The target is a helix-turn-helix type 11 domain-containing protein from Lacticaseibacillus, possibly one domain of a longer chain; such domains typically bind DNA. The binder is a small helical protein of 89 residues. Its site on the target is helical: one patch runs from Arg40 through Tyr43 and Asn47 to Met51, and another follows the long helix from Leu84 past Ala88, Ile91 and Val95 to Gln99. Greasy side chains line much of it, with arginines near the edges. All structures and binding changes here are computed, not measured: they reflect how a structure prediction model rates each variant's interface.

Target sequence: MKRKTIPAGRLTAVLEQIHRGIERPVTVTEISKATGIPRRNIYECINLLIMQYDVPIGGVRSKGRHGIFIATNEAERAAAVTPLANSAREIQRRVNKLQQMEL
Starting binder, the first running best: MSERAALKQYFVLHYVLGREVLKEGARHGINVDELDGSLDGLDAFLSKFPEAMRRAAAKVQRVNADPALKERVLEVVRHPGEDEDIDDQ

Predicted starting complex, target first:
Amino acid sequence: MKRKTIPAGRLTAVLEQIHRGIERPVTVTEISKATGIPRRNIYECINLLIMQYDVPIGGVRSKGRHGIFIATNEAERAAAVTPLANSAREIQRRVNKLQQMEL
Amino acid sequence: MSERAALKQYFVLHYVLGREVLKEGARHGINVDELDGSLDGLDAFLSKFPEAMRRAAAKVQRVNADPALKERVLEVVRHPGEDEDIDDQ
């Protein structure tokens, strides 16, 4: 059974919770509580909003400020991508190490 | 690395690891709906299942080595709901 299709109403509900600007982040947990959508599915919605709908969603991880936002300028867009790039780099490094051990 | 290249790398990893998380959760009867669904969360889950992580790593390397397969993965990411298991093809 495929549970990977995202209902259109679910996508809209998630988007409505995300504010413009890095100063007003919302956490995935807050979105989950507001929408009733499980946390993992919210990440799938965010991925789709970025990849299919070109919504420039970013994350911020400062002391006392954590969550996602819609970028409104070039500085915010750069800040949005950096955490994703860092995670990808670290996990790719681990993938490479595991593959070397297999060969 | 360009902003776009970094996003493509993230989503390839997220897709491949995400597929393995779903398969491994089903194998163990684990409800993965409340899991942290970020790439970091998927990685943390798979770290508990070394064989699943090794399978995911091998698939990532295969995708990265084949530009046509990589573009196919990115197309599935953009348009979910089609045949999402590229290992069957």

Problem: The first trial makes the edit p.Ser38Leu in a binder loop. For my report I need a short answer, if you would be so kind: what is its expected effect on binding?

Solution: It is expected to diminish binding greatly, so the starting design remains the running best. Binder Ser38 rests on the target's Tyr43. With leucine, the model settles on no trustworthy placement, so there are no new contacts to read. Perhaps a larger, greasy side chain suits this spot poorly.

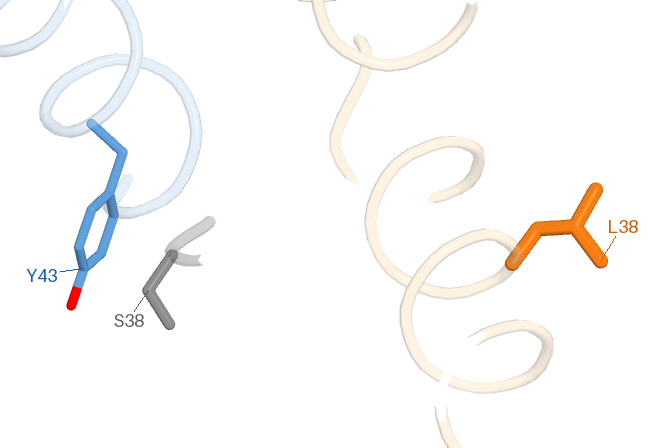
Close-up of p.Ser38Leu laid onto the earlier design's pose, near target Tyr43, with the old side chain gray, the new one orange and the target's residues blue. These views use one predicted model apiece and draw its polar contacts as dashes; some don't hold up in repeat predictions, and the text doesn't count them.

Problem: The next trial moves to the binder's second helix with p.Leu39Trp. I would be grateful to learn whether this variant is expected to keep, gain or lose binding to the target.

Solution: It is likely to lose binding, by a wide margin, and the running best stands. Leu39 nestles against the target's Ser87, Ala88 and Ile91. The tryptophan variant yields no reliable pose; its much greater bulk may be too much here.

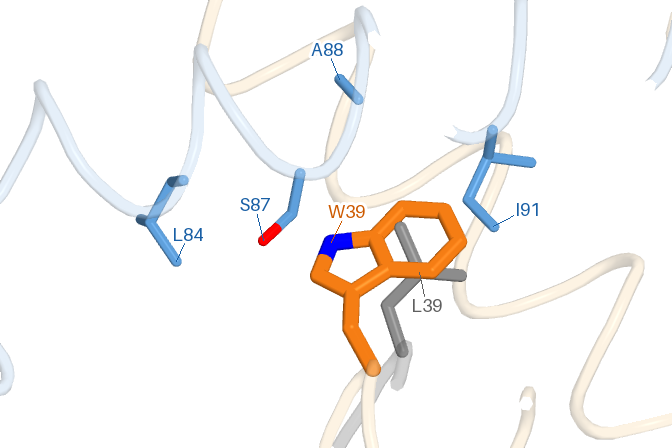
Close-up of p.Leu39Trp with target residues Leu84, Ser87, Ala88 and Ile91.

Problem: The same position now receives a side chain of leucine's own size, p.Leu39Ile. True or false: this variant would outperform the running best in binding the target.

Solution: False; it is predicted to underperform badly, and leucine is kept. Isoleucine still meets the target's Ile91 but loses Ser87 and Ala88, while binder Val32 leaves Arg40. Size and greasiness barely change, so the shape of the side chain probably matters.

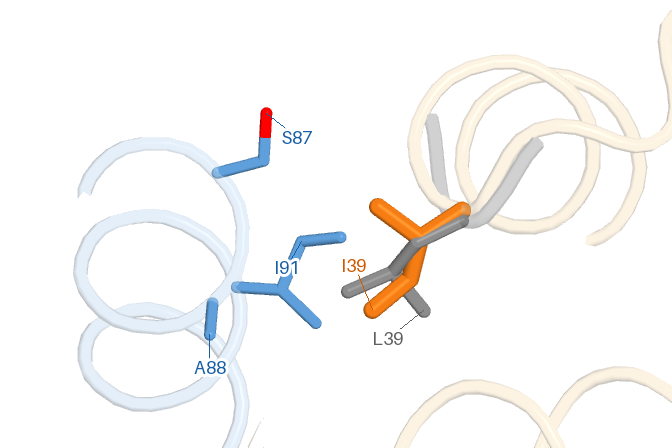
Close-up of p.Leu39Ile with target residues Ser87, Ala88 and Ile91.

Problem: Two edits on the first helix come together, p.Gln9Asp and p.Leu13Met. Is the predicted binding of the binder to the target lower or higher after them?

Solution: Lower, so neither is carried forward. Asp9 has only a faint touch on the target's Ala88, where Gln9 packed. Met13 keeps Leu13's contacts with Ala88 and Ile91 and adds Gln92. Elsewhere, binder Val32 loses its backbone hydrogen bond to Arg40. A short, charged aspartate may suit an alanine poorly, but the pair cannot be separated.

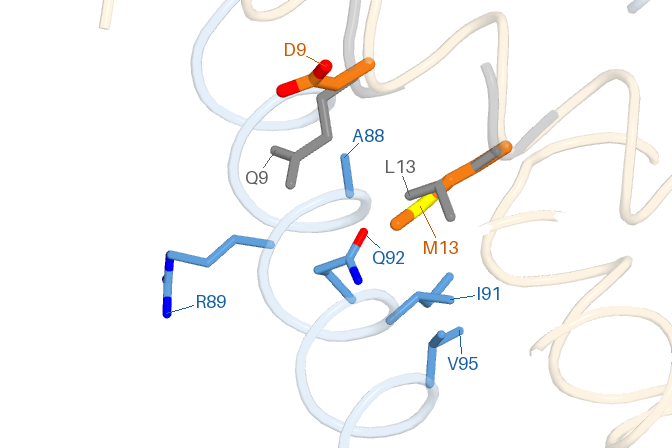
Close-up of p.Gln9Asp and p.Leu13Met with target residues Ala88, Arg89, Ile91, Gln92 and Val95.

Problem: On the binder's last helix, this trial trims a side chain with p.Val77Ala. Can you tell me whether the edit improves or worsens predicted binding?

Solution: Neither; it looks neutral, and the running best is unchanged. Val77 leans on the target's Met51, and the smaller alanine does not hold that contact. Binder Arg78 also leaves Met51, yet the prediction hardly moves, which suggests that this contact contributes little.

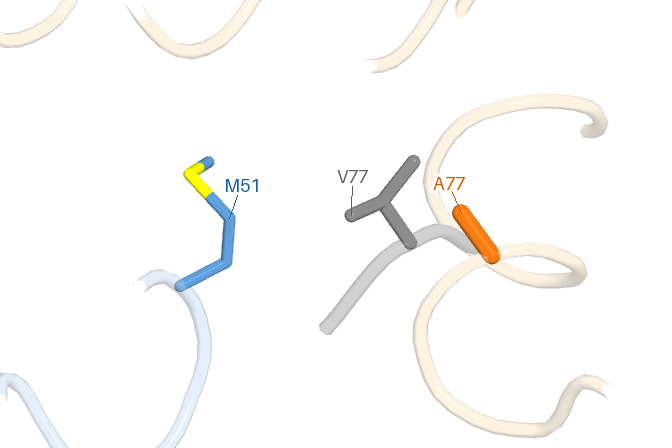
Close-up of p.Val77Ala with target residue Met51.

Problem: This trial joins p.Tyr10Phe, on the first helix, with p.Gly37Asp, in the loop before the second. Is the combination deleterious to predicted binding of the target?

Solution: Yes, strongly deleterious, and both edits are dropped. Tyr10 sits on the target's Leu84 and Ala88, while Gly37 only grazes Arg40 and Tyr43. The double variant has no dependable pose. The old contacts do not explain so large a loss, or show which edit is responsible.

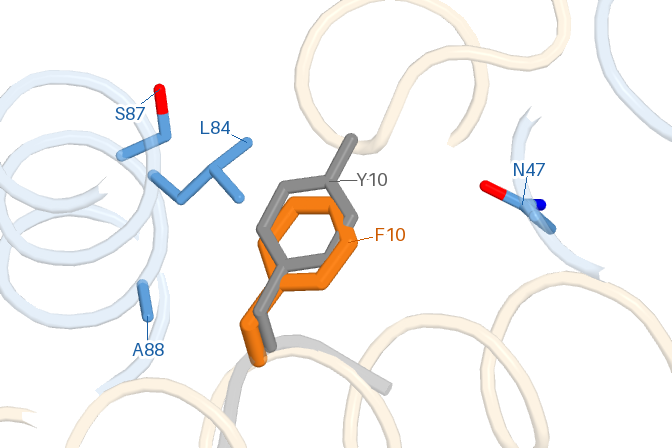
Close-up of p.Tyr10Phe with target residues Asn47, Leu84, Ser87 and Ala88.

Problem: Near the binder's C-terminal end, a loop residue changes by p.His79Asn. What is the expected effect on binding?

Solution: It is expected to have no real effect, and histidine stays. His79 packs against the target's Gln52; the smaller asparagine makes no lasting contact. Losing that touch seems to cost little, as expected of a minor contact.

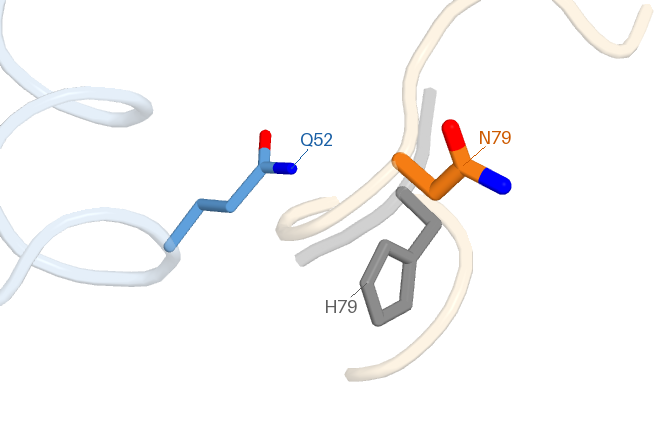
Close-up of p.His79Asn with target residue Gln52.

Problem: Position 9 returns, this time with a large aromatic, p.Gln9Phe. Is the variant expected to keep, gain or lose binding?

Solution: It is likely to lose much of its binding, so Gln9 remains in the running best. Glutamine lies along the target's Ala88, whereas the phenylalanine variant gives no pose worth reading. Its bulk may be hard to fit here, though no contacts are available to confirm that.

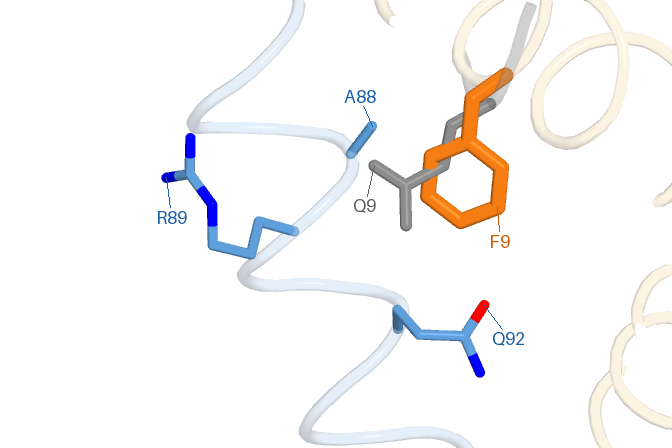
Close-up of p.Gln9Phe with target residues Ala88, Arg89 and Gln92.

Problem: On the third helix, p.Gln61Thr shortens a polar side chain. True or false: this variant would outperform the running best in binding the target.

Solution: False; the two are predicted to tie, and glutamine is retained. Gln61 packs on the target's Val95 and Gln99 and hydrogen-bonds to Asn96. The shorter threonine keeps only Gln99. The contacts it gives up appear to be worth little.

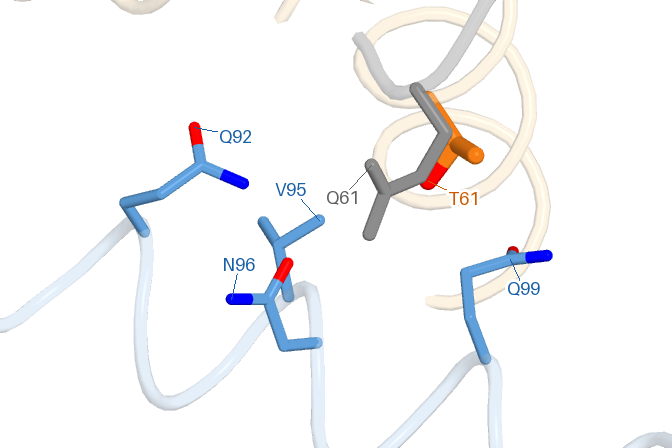
Close-up of p.Gln61Thr with target residues Gln92, Val95, Asn96 and Gln99.

Problem: Back on the last helix, the trial is p.Leu74Tyr. Is predicted binding lower or higher after this edit?

Solution: Neither; it is essentially the same, and the running best holds. Leu74 scarcely reaches the target's Met51, and Tyr74 makes no firm contact either. Around Arg40, binder Val32 and Asp33 lose contacts while Leu22 gains one. A residue so marginal to the interface probably has little say.

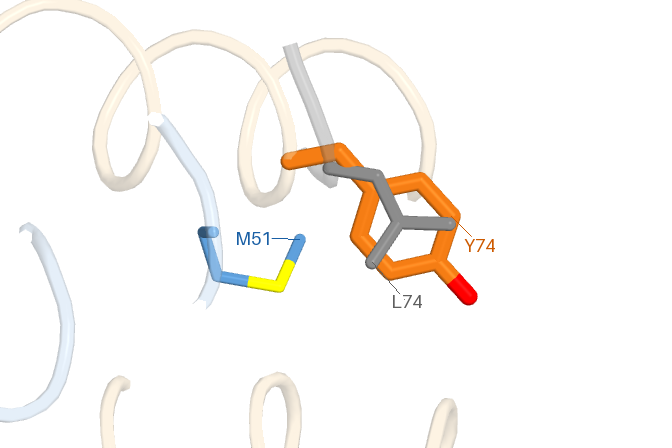
Close-up of p.Leu74Tyr with target residue Met51.

Problem: Further along that helix, p.Arg78Tyr swaps a positive charge for an aromatic ring. Does the edit improve or worsen predicted binding?

Solution: It worsens it, so arginine stays. Both side chains pack on the target's Met51, so the local contact survives. Val32 and Asp33 lose backbone hydrogen bonds involving Arg40, but similar losses accompanied the neutral Leu74 edit. The contacts therefore leave this result unexplained.

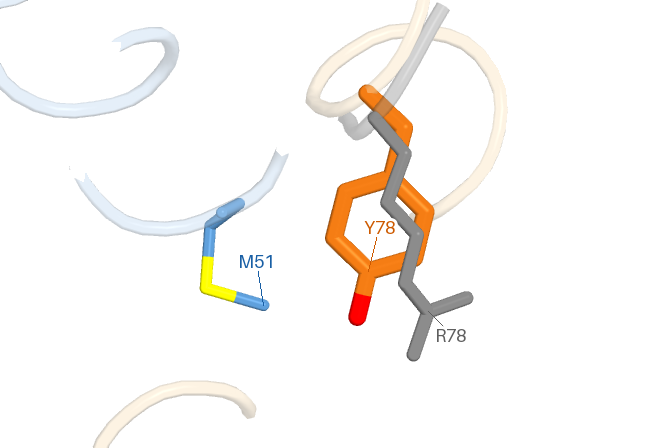
Close-up of p.Arg78Tyr with target residue Met51.

Problem: Two helices change at once in this trial, through p.Phe11Thr and p.Ala57Met. Is the pair deleterious to binding of the target?

Solution: Yes, predicted to be severely deleterious, and neither edit is kept. Phe11 covers the target's Asn47, Ile50 and Met51; Ala57 fits against Val95, Leu98 and Gln99. No credible pose emerges for the double variant. Lost greasy surface at 11 or added bulk at 57 could be to blame, and this trial cannot say which.

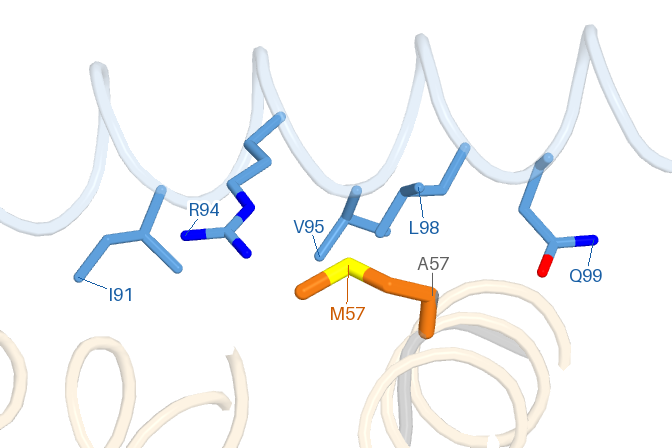
Close-up of p.Ala57Met laid onto the earlier design's pose, with target residues Ile91, Arg94, Val95, Leu98 and Gln99.

Problem: Position 11 is now edited alone, with p.Phe11Ala. What is the expected effect on binding?

Solution: It is expected to have no real effect, and Phe11 stays in the running best. The small alanine keeps the target's Met51 but gives up Asn47 and Ile50. The ring's extra contacts thus seem dispensable. That shifts suspicion for the previous loss towards Ala57Met, without proving it, since threonine is not alanine.

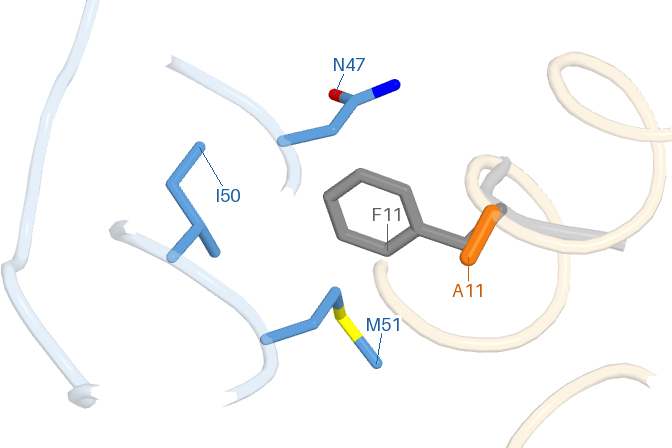
Close-up of p.Phe11Ala with target residues Asn47, Ile50 and Met51.

Problem: At the end of the first helix, p.Leu22Glu trades a greasy side chain for an acidic one. Is the variant expected to keep, gain or lose binding?

Solution: It is likely to gain binding, and it becomes the new running best. Leu22 merely brushes the target's Arg40; Glu22 packs on it and forms a salt bridge. Opposite charges plausibly explain the gain, even with the target's like-charged Glu44 close by.

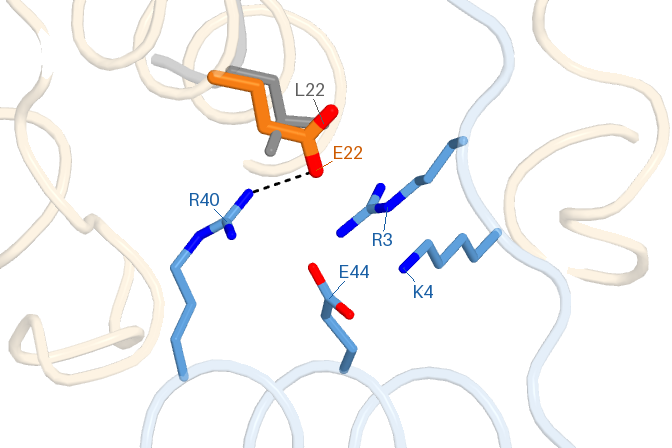
Close-up of p.Leu22Glu with target residues Arg3, Lys4, Arg40 and Glu44.

Problem: With Glu22 in place, the loop receives p.Gly37Trp. True or false: this variant would outperform the running best in binding the target.

Solution: True; it is predicted to outperform it, and Trp37 is carried forward. Glycine hardly touches the target's Arg40 and Tyr43, but tryptophan packs on both. Its broad aromatic surface probably outweighs the contacts lost elsewhere, including the hydrogen bond from binder Glu3 to Thr82.

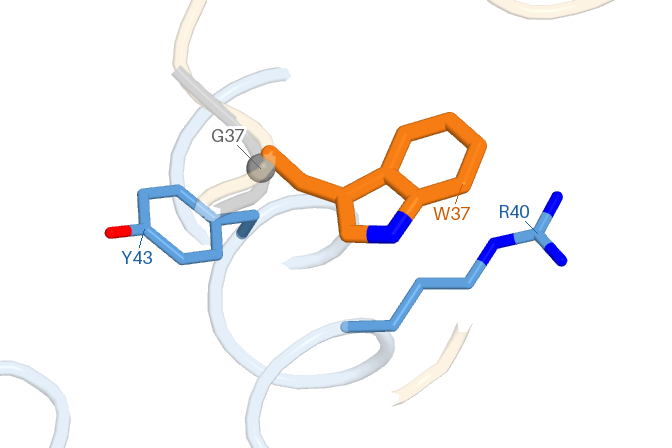
Close-up of p.Gly37Trp with target residues Arg40 and Tyr43.

Problem: Position 13 is edited again, now alone, as p.Leu13Asn. Is predicted binding lower or higher?

Solution: Much lower, so Leu13 stays. Asparagine still packs on the target's Ile91 but loses Ala88. New contacts from binder Tyr10 to Ser87 and Ser47 to Arg94 do not rescue it. A polar side chain is likely a poor match for this greasy spot.

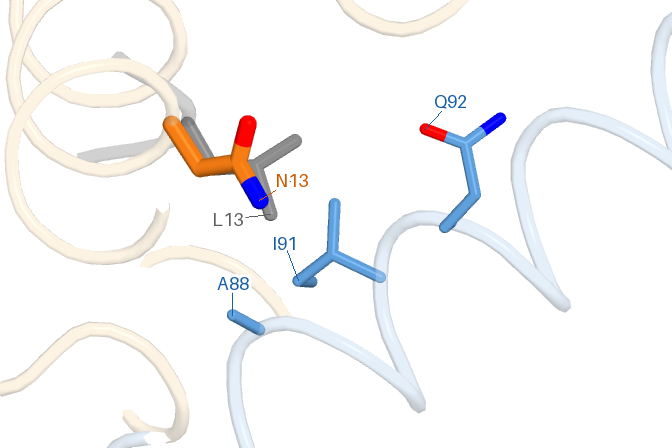
Close-up of p.Leu13Asn with target residues Ala88, Ile91 and Gln92.

Problem: This trial pairs p.Ser38Asn in the loop with p.Gln61Glu on the third helix. Do the edits improve or worsen predicted binding?

Solution: They improve it, and both join the new running best. Asn38 packs on the target's Tyr43, which Ser38 only grazes in this background. Glu61 hydrogen-bonds to and packs on Gln99, giving up Val95 and Asn96. Binder Glu3 regains its hydrogen bond to Thr82. The gain belongs to the pair; neither share is known.

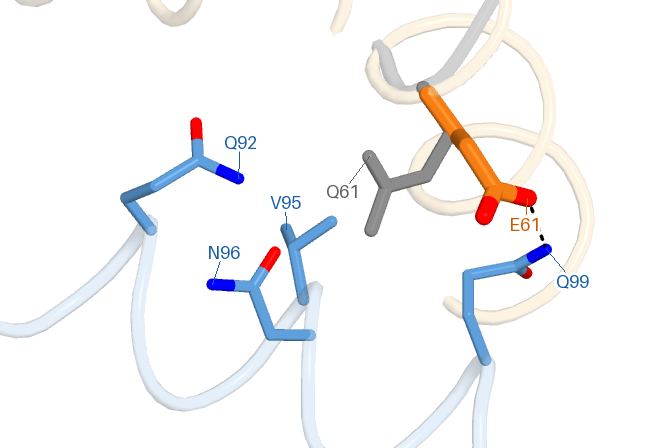
Close-up of p.Gln61Glu with target residues Gln92, Val95, Asn96 and Gln99.

The overall best is this last variant, carrying Glu22, Trp37, Asn38 and Glu61, and it is predicted to bind far better than the start.

Final binder: MSERAALKQYFVLHYVLGREVEKEGARHGINVDELDWNLDGLDAFLSKFPEAMRRAAAKVERVNADPALKERVLEVVRHPGEDEDIDDQ

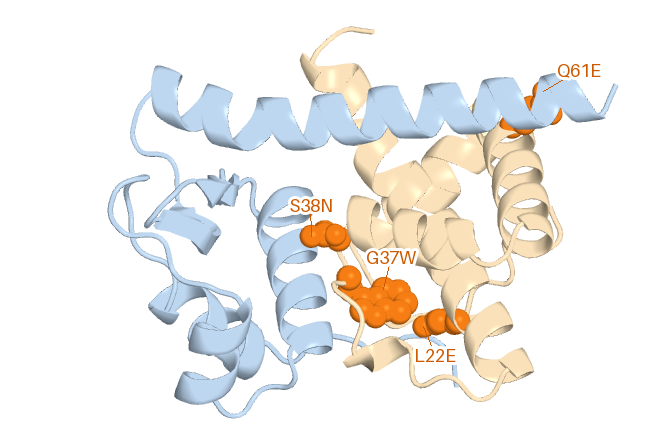
The whole final complex, with the target pale blue, the binder pale orange and the side chains that differ from the start shown as orange spheres.

What does this target want from a binder? The predictions favor a greasy core against its long helix. Leucine is the best choice tried at binder position 39, where tryptophan and isoleucine both fare far worse, and at 13, where asparagine does; methionine at 13 was tried only alongside another edit. Around the target's Arg40 and Tyr43, they favor an acidic residue at 22 and a broad aromatic at 37. At 38, a small polar side chain looks preferable to leucine, though asparagine's benefit is not separated from that of glutamate at 61.

The predictions advise against phenylalanine at 9 and tyrosine at 78. Aspartate at 9 or 37, phenylalanine at 10 and methionine at 57 remain doubtful, since each was tried only in a losing pair. Positions 74, 77 and 79 tolerate the single edits tried, as do 11 with alanine and 61 with threonine, so they look like less pressing places to seek gains.